The target is a PqqA binding protein from Halomonadaceae, and the binder is an antibody Fv with a heavy and a light chain.

Target sequence: MSQQLTQTQKLAQIQKNPVAQQDIYQLRRGWRLQWEAIQGCHVILYPEGMVKLSPTAGAILEQLDGHQTIADIIAILQQRYPDADSLADDVLQFINEARDNGWLAVKEVHCGQ

Starting design: VH: QVQLQESGPGLVKPSETLSLTCTVSGFSISRHSWHWVRQAPGKGLEWLGVIFADGETVYNTPFTSRLTISVDTSKNQFSLKLSSVTAADTAVYYCAREGLMMNLHWGQGTLVTVSS VL: EIVLTQSPDFQSVTPKEKVTITCRASQSIINFLHWYQQKPDQSPKLLIKHVRFLESGIPSRFSGSGSGTDFTLTINSLEAEDAATYYCQQINKYPWTFGQGTKLEIK

The predicted pose of the binder on its target:
Amino acid sequence: MSQQLTQTQKLAQIQKNPVAQQDIYQLRRGWRLQWEAIQGCHVILYPEGMVKLSPTAGAILEQLDGHQTIADIIAILQQRYPDADSLADDVLQFINEARDNGWLAVKEVHCGQ
Amino acid sequence: QVQLQESGPGLVKPSETLSLTCTVSGFSISRHSWHWVRQAPGKGLEWLGVIFADGETVYNTPFTSRLTISVDTSKNQFSLKLSSVTAADTAVYYCAREGLMMNLHWGQGTLVTVSS
Amino acid sequence: EIVLTQSPDFQSVTPKEKVTITCRASQSIINFLHWYQQKPDQSPKLLIKHVRFLESGIPSRFSGSGSGTDFTLTINSLEAEDAATYYCQQINKYPWTFGQGTKLEIK
């Protein structure tokens, strides 16, 4: 009937396929990135708690705004950290893990054609 | 297909320095934090310390005077040196990579026995 | 230093039963707690991150709950391969610390 997938169906479809660089994600509604000064790191705040993030994960989440593709985020971070030669892999790994944990909302997904 | 592999002497004499190396494959060592954890036979896990991507270290309190963790980027290795060892330092020593949520991914471990 | 006290130290369990392991922290660690499984002669294996997020490949019979100072690992229908020692770990403050471990054996 509808050609458009629900959010649950989109997430299930994405979790079956590798993360694509043209995909667009953001944190789920009600989840937010915050700098935690006492801990010296970024955290994700969600209704029942917090997740502590490595510096790499924090930097990636700062760019995850629901408008930029993963490719855009890699390009921005590579310009900021020009000596980082595995940054693309780190971004893809983080997004795949965050997707598997159910932290993300999908704005746009590109299934292979 | 080992991502983290501990190596070093299995036997160390009392009062000497225990020296271990962790060889990392499949990841660049320079942008991650790396940990050492040990486990005495039949006992629990004891966190020893971490070296951060910027080279700063944090050591568990009992080890601050005896422990050095360092990185050799040219060999993609990080190391542990524990000076002035006694029989109480007999343990399986694990190296570990810090994951994106500050979780640990462990090597296989290597037993070090401190004995005359 | 933050002390984690697990309970019980040891439990002999029957397959298919529900098993509950607790971890109590000496001060609040919010939910900055991980669970590890260790089988004999093996390195620890990550089960659960930040109280409740299962690591990839971990069966859904494992779950975690709690916050602040009181945390629980639950195995809803124990299987034979779950015989192992389980450790909680806090990452709220350095030095990072582990619970003393809970050994599960099959009856």
């Amino acid at each position: 009937m509808s050609q458009q997938l629900t959010q649950t169906q989109k997430l299930a479809q994405i979790q079956k396929n590798p993360v694509a660089q043209q995909d667009i994600y953001q944190l789920r509604r009600g989840w937010r990135l915050q700098w935690e000064a006492i801990q010296g790191c970024h955290v994700i705040l969600y209704p029942e708690g917090m997740v502590k993030l490595s510096p790499t994960a924090g930097a990636i989440l700062e760019q995850l705004d629901g408008h930029q593709t993963i490719a855009d985020i890699i390009a921005i971070l590579q310009q900021r950290y020009p000596d980082a030669d595995s940054l693309a892999d780190d971004v893809l790994q983080f997004i795949n893990e965050a997707r598997d944990n159910g932290w993300l909302a999908v704005k746009e997904v590109h299934c292979g054609q | 297909q080992v991502q983290l592999q501990e190596s070093g002497p299995g036997l160390v004499k009392p009062s000497e320095t225990l020296s271990l190396t962790c060889t990392v494959s499949g990841f660049s060592i320079s942008r991650h934090s790396w940990h050492w954890v040990r486990q005495a036979p039949g006992k629990g896990l004891e966190w020893l310390g971490v070296i951060f991507a910027d080279g700063e270290t944090v050591y568990n309190t009992p080890f601050t005077s005896r422990l050095t963790i360092s990185v050799d980027t040219s060999k993609n290795q990080f190391s542990l040196k524990l000076s002035s060892v006694t029989a109480a330092d007999t343990a399986v020593y694990y190296c570990a990579r810090e994951g994106l949520m500050m979780n640990l991914h462990w090597g296989q471990g290597t037993l070090v026995t401190v004995s005359s | 230093e933050i002390v984690l006290t697990q309970s019980p130290d040891f439990q002999s369990v029957t397959p298919k039963e529900k098993v509950t392991i607790t971890c109590r922290a000496s001060q609040s660690i919010i939910n900055f707690l991980h669970w590890y499984q260790q089988k004999p002669d093996q390195s620890p294996k990550l089960l659960i991150k930040h109280v409740r997020f299962l690591e990839s490949g971990i069966p859904s019979r494992f779950s975690g709950s709690g916050s602040g100072t009181d945390f629980t690992l639950t195995i809803n229908s124990l299987e034979a391969e779950d015989a192992a020692t389980y450790y909680c770990q806090q990452i709220n403050k350095y030095p990072w610390t582990f619970g003393q471990g809970t050994k599960l054996e099959i009856k």

The site centers on the target stretch from G49 to S54, a strand running into a loop. W31, Y46 and W103 provide aromatic surface nearby, and helices contribute A57, D90, F94 and E97. At the start, the light chain gathers around M50, V51 and K52, while heavy CDR-H3 reaches from this strand to the helices.

Numbering is sequential along each chain. Binder residues are labeled heavy or light, and unlabeled residues belong to the target. All structures here are computed models, so the binding outcomes drawn from them are predictions, not measurements. Each step compares one mutation with the parent, the best design so far.

We begin with light N92T in CDR-L3. The asparagine hydrogen bonds to Q39 and, through its backbone, to K52. Versus the parent, the variant is predicted to be about as good a binder, and it is not kept. Threonine retains the backbone bond but loses the one to Q39, which light F32 now touches. The Q39 bond therefore seems dispensable.

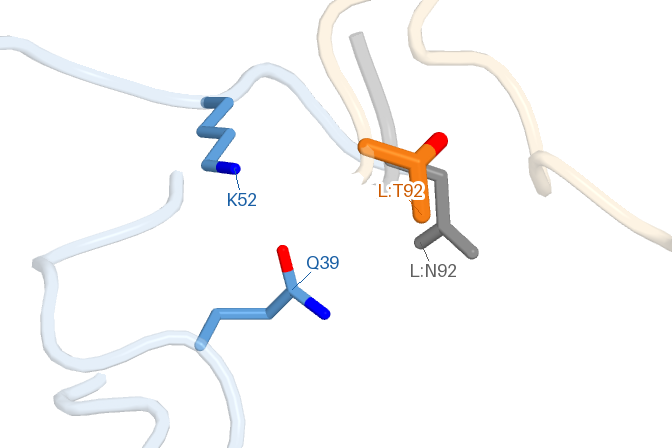
Light N92T beside Q39 and K52, with the old side chain gray, the new one orange and target residues blue. Here and below, any dashes link polar atoms that lie close in one sampled model; some don't hold up in repeat predictions, and the text doesn't count them.

Light H50W changes a CDR-L2 histidine that rests against V51 and K52 and hydrogen bonds to the K52 backbone. The expected effect is that binding gets much weaker. The variant cannot be placed reliably on the target, so its contacts are unknown. The larger ring plausibly does not fit so close to the strand.

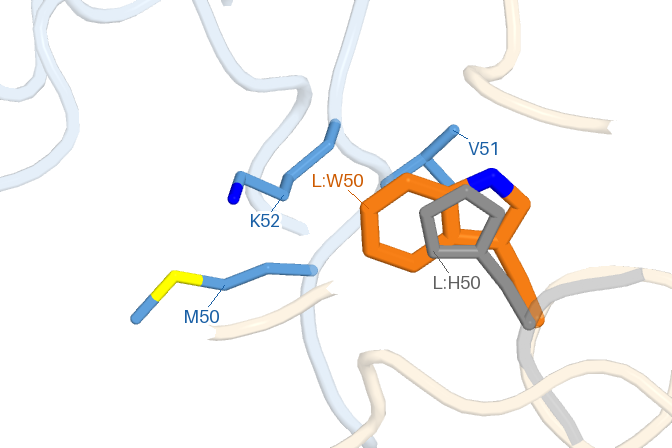
Light H50W laid onto the parent's pose, with M50, V51 and K52.

In CDR-L3, light I91E replaces an isoleucine that lies against K52 and bonds to it through its own backbone. The computed verdict is sharply reduced binding, with no dependable model of the complex. Glutamate may look like a natural partner for lysine, but much of a lysine side chain is hydrocarbon, and nonpolar contact may matter more here.

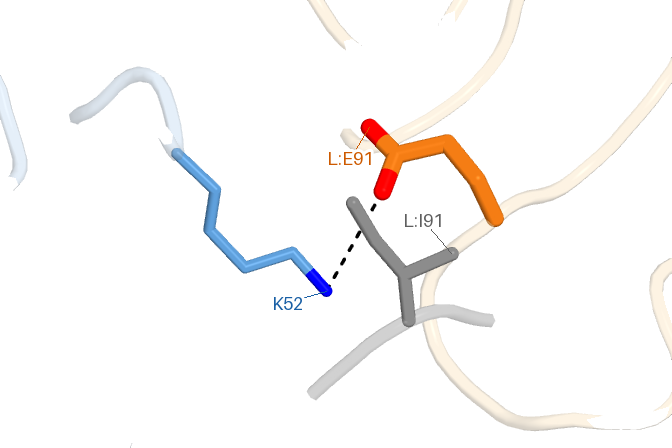
Light I91E beside K52.

Light N92W returns to the asparagine that bonds to Q39 and K52. Against the parent, this variant is predicted to be a far weaker binder, and its position on the target is uncertain. Since the small threonine is tolerated, bulk is the likely problem.

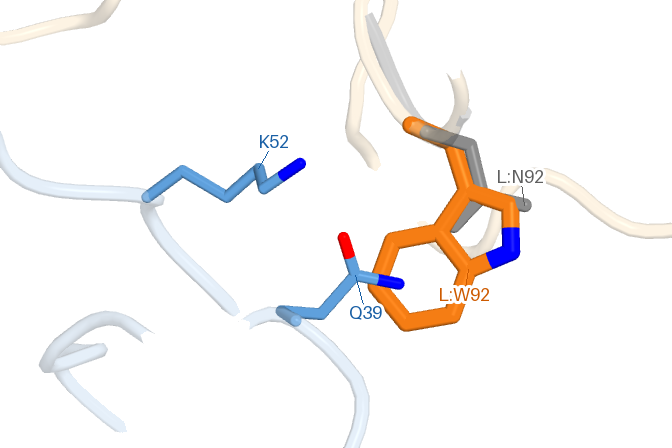
Light N92W laid onto the parent's pose, with Q39 and K52.

The next step is light N31I in CDR-L1, where asparagine hydrogen bonds to Y46 and the M50 backbone. The modeled effect is much weaker binding, and no clear arrangement emerges. An isoleucine side chain can make neither bond, so it may leave polar target groups without a partner.

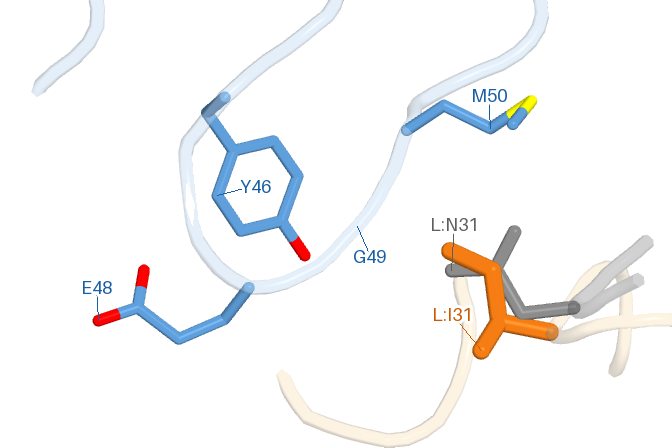
Light N31I with Y46, E48, G49 and M50.

Light F53N exchanges a CDR-L2 phenylalanine nestled against W31, Y46 and V51. The predicted verdict is greatly reduced binding. There are no trustworthy new contacts to inspect, but a small polar amide is presumably a poor cover for this hydrophobic patch.

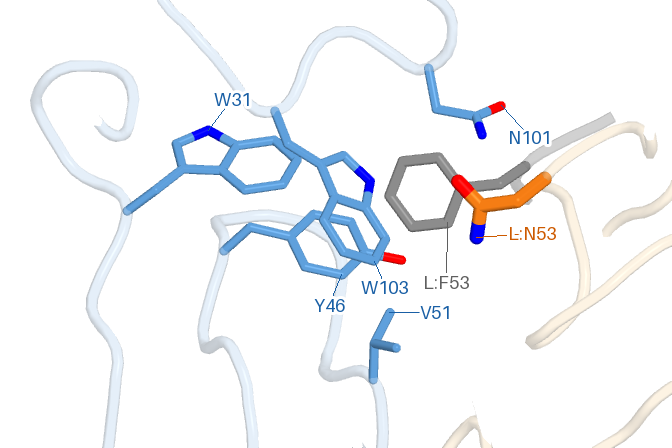
Light F53N with W31, Y46, V51, N101 and W103.

Light F32W enlarges the CDR-L1 ring that lies on M50 and K52. The variant is expected to bind about as well as the parent, which stays in place. Tryptophan keeps both contacts, reaches Q39 and hydrogen bonds to the M50 backbone. Notice that added contacts need not bring a predicted gain.

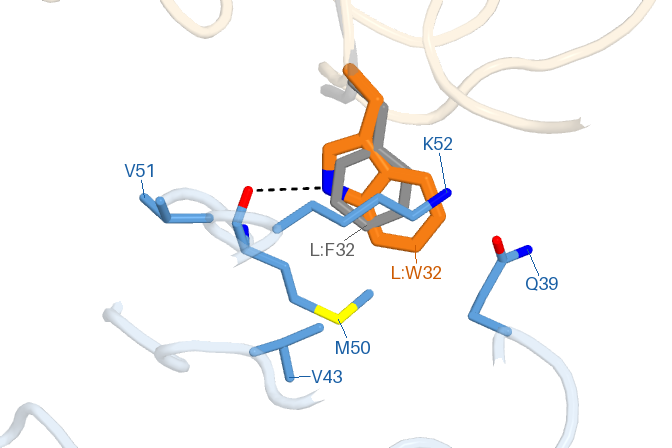
Light F32W with Q39, V43, M50, V51 and K52.

Light H50R revisits the histidine that touches V51 and bonds to the K52 backbone. The computed effect is that binding gets far weaker, leaving the complex poorly defined. Arginine can donate hydrogen bonds, but it is long and brings positive charge near K52. Together with the tryptophan result, this suggests a space suited to a compact ring.

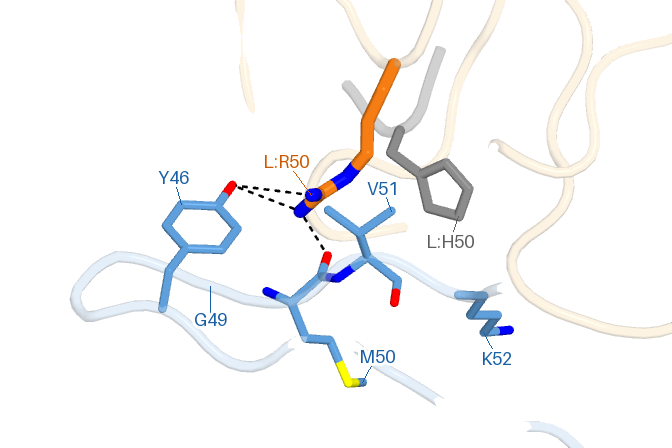
Light H50R with Y46, G49, M50, V51 and K52.

Turning to CDR-H3, heavy M102G removes a side chain that leans on K52 and L53. The modeled verdict is a large loss of binding, without a reliable placement. Glycine gives up the nonpolar contact and may also loosen the loop, and this step cannot separate the two effects.

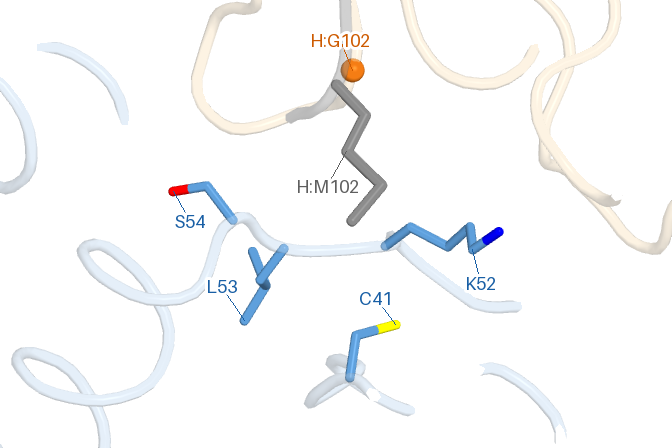
Heavy M102G laid onto the parent's pose, with C41, K52, L53 and S54.

Light R52N replaces the CDR-L2 arginine that forms a salt bridge with E48. Versus the parent, the variant is predicted to be a roughly equal binder, and it is not adopted. Asparagine only grazes Y46. The salt bridge apparently adds little, as is common where water competes for the charges.

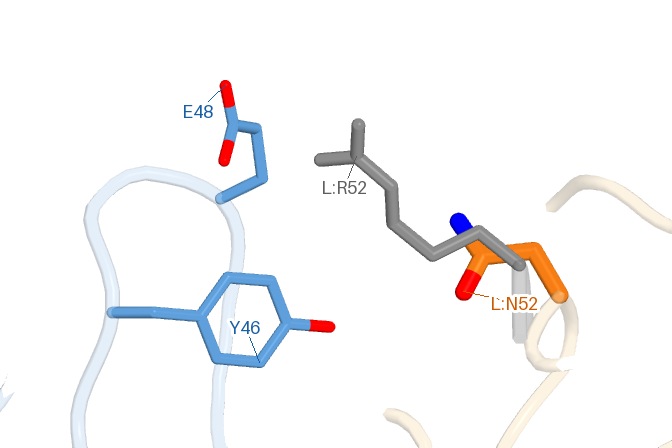
Light R52N beside Y46 and E48.

Light I91N puts a neutral amide in place of the isoleucine lying along K52. The expected effect is weaker binding, though the drop is smaller than with glutamate. The geometry is again unresolved, but both polar replacements point to a preference for nonpolar contact with the lysine.

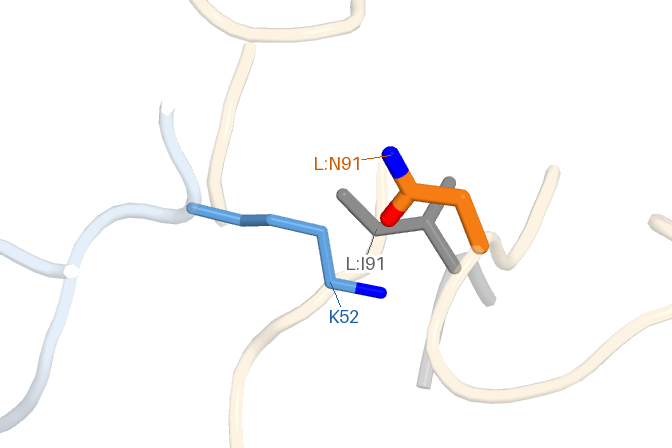
Light I91N beside K52.

Light N31T alters the asparagine bonded to Y46 and the M50 backbone. The predicted verdict is greatly improved binding, and this variant becomes the parent. Threonine keeps the M50 bond and fits against G49, while light R52 now bonds to Y46. Isoleucine is similarly branched but lacks the hydroxyl, so the benefit probably comes from combining compact packing with a hydrogen bond.

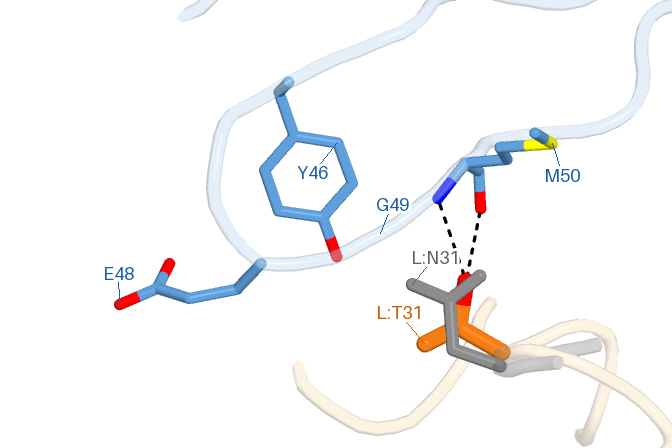
Light N31T with Y46, E48, G49 and M50.

Light F32L replaces a ring that, in the new parent, touches Q39, M50, V51 and K52. Compared with that parent, the variant is modeled as a much weaker binder. Leucine reaches only M50 and K52. Elsewhere, heavy M102 leaves C41, light H50 loses its bond to the K52 backbone, and light R52 loses its bond to Y46. An aromatic ring here seems to brace its neighbors, consistent with the tolerance for tryptophan.

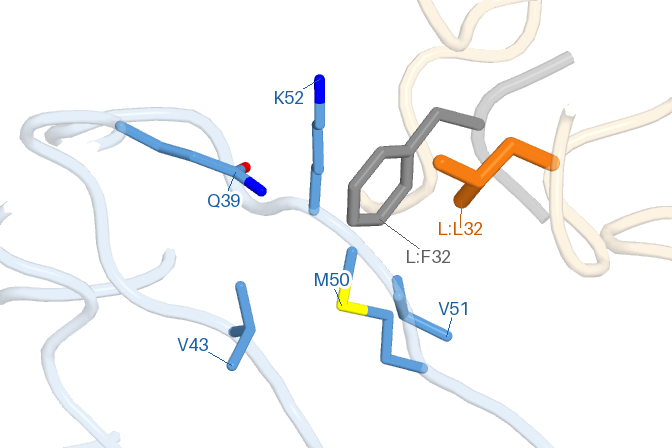
Light F32L with Q39, V43, M50, V51 and K52.

Light F53L changes the phenylalanine that now contacts W31, Y46, V51, N101 and W103. The predicted effect is that binding weakens. Leucine keeps only Y46 and W103, heavy M101 parts from E97, and light R52 no longer bonds to Y46. A like-charge approach between light E55 and E97 also disappears, but that relief apparently cannot repay the lost packing.

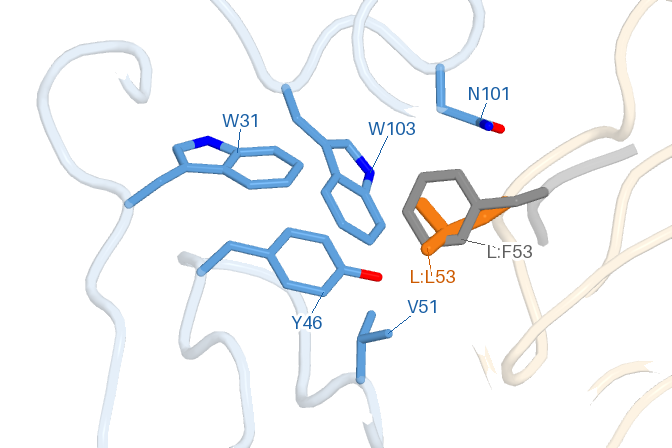
Light F53L with W31, Y46, V51, N101 and W103.

Light F53H offers a different ring to the same patch around W31, Y46 and W103. The computed verdict is severely reduced binding, and no convincing complex results. Histidine is aromatic but smaller and more polar than phenylalanine. As with asparagine, polarity is the likely liability.

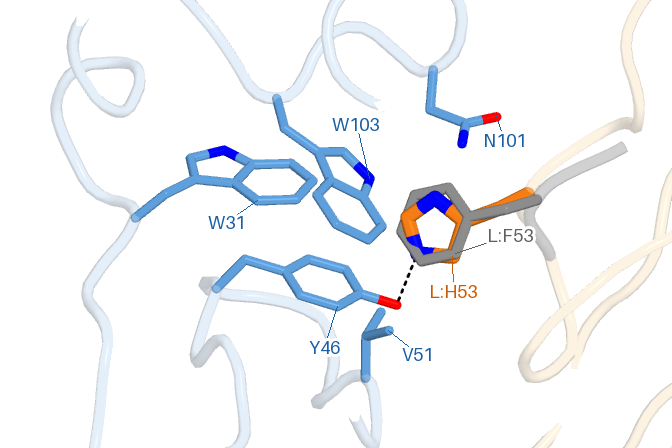
Light F53H with W31, Y46, V51, N101 and W103.

Light F53M swaps the phenylalanine on that patch for a flexible nonpolar chain. Versus the parent, the variant is expected to be the weaker binder. Methionine touches Y46, V51 and W103 but misses W31 and N101, and light R52 loses contact with Y46. Nonpolar replacements thus cost less than polar ones, yet covering the patch seems to take a broad hydrophobic ring.

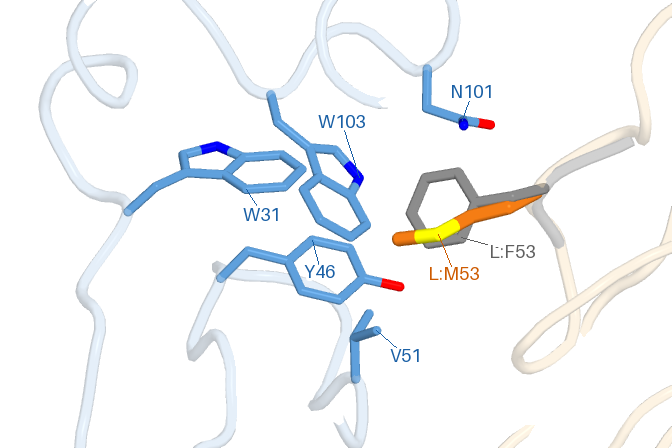
Light F53M with W31, Y46, V51, N101 and W103.

Light R52M replaces an arginine that now bonds to Y46 and rests against Y46 and E48. In the prediction, binding gets neither clearly stronger nor weaker, so the parent stands. Methionine keeps only the packing against Y46. This suggests that the arginine's hydrogen bond is not the main source of the gain from light N31T.

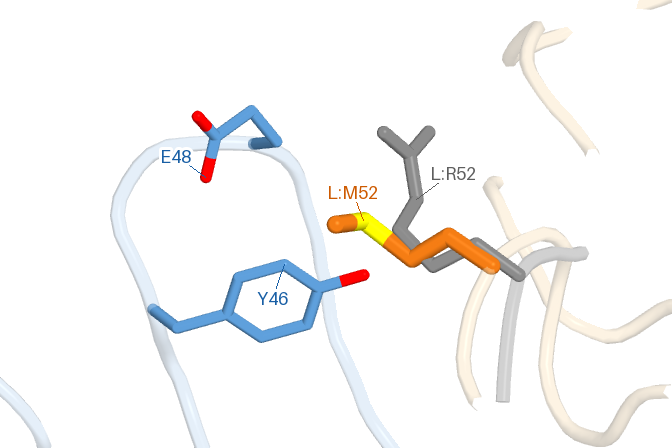
Light R52M beside Y46 and E48.

Heavy L100F changes a CDR-H3 leucine that touches T56, A57 and F94 while its backbone bonds to S54. The modeled verdict is improved binding, and the mutation is kept. Phenylalanine preserves the backbone-to-backbone bond with S54 and the contacts with A57 and F94. It gives up T56 and another bond to S54 but reaches D90 and Q93, so wider coverage of the helix probably explains the gain.

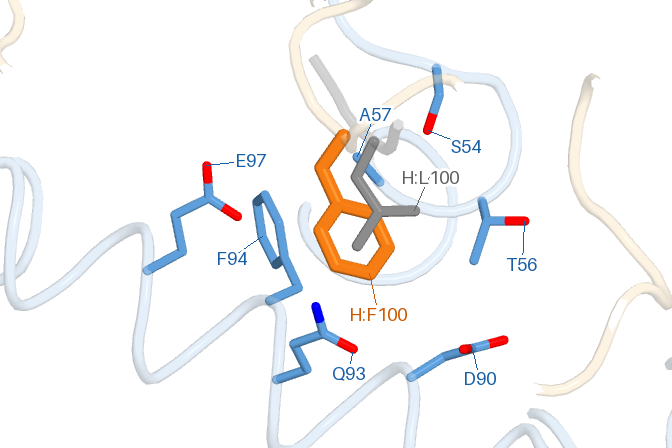
Heavy L100F with S54, T56, A57, D90, Q93, F94 and E97.

The best design overall carries light N31T and heavy L100F. Its interface is modeled with confidence, and it is predicted to bind far better than the start.

Final design: VH: QVQLQESGPGLVKPSETLSLTCTVSGFSISRHSWHWVRQAPGKGLEWLGVIFADGETVYNTPFTSRLTISVDTSKNQFSLKLSSVTAADTAVYYCAREGFMMNLHWGQGTLVTVSS VL: EIVLTQSPDFQSVTPKEKVTITCRASQSIITFLHWYQQKPDQSPKLLIKHVRFLESGIPSRFSGSGSGTDFTLTINSLEAEDAATYYCQQINKYPWTFGQGTKLEIK

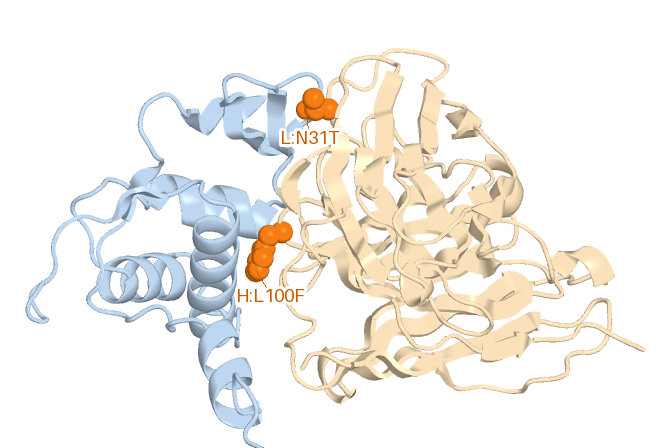
The whole final complex, with the target pale blue, the binder pale orange and the side chains that differ from the start as orange spheres.

What does this target want from a binder? The predictions favor compact hydrogen-bonding side chains along its strand: threonine at light 31 for the M50 backbone and histidine at light 50 for the K52 backbone. Around these they favor aromatic rings, with phenylalanine or tryptophan at light 32, phenylalanine at light 53 on the patch of W31, Y46 and W103, and phenylalanine at heavy 100 against the helices. Beside K52, they prefer the nonpolar side chains of light I91 and heavy M102.

Light 52 is more permissive, and light 92 accepts a small polar substitute. The changes to avoid, as far as predicted binding goes, are bulk at light 50 or 92, polarity at light 53 or 91, loss of the ring at light 32 or 53, loss of the hydrogen-bonding group at light 31, and removal of the side chain at heavy 102.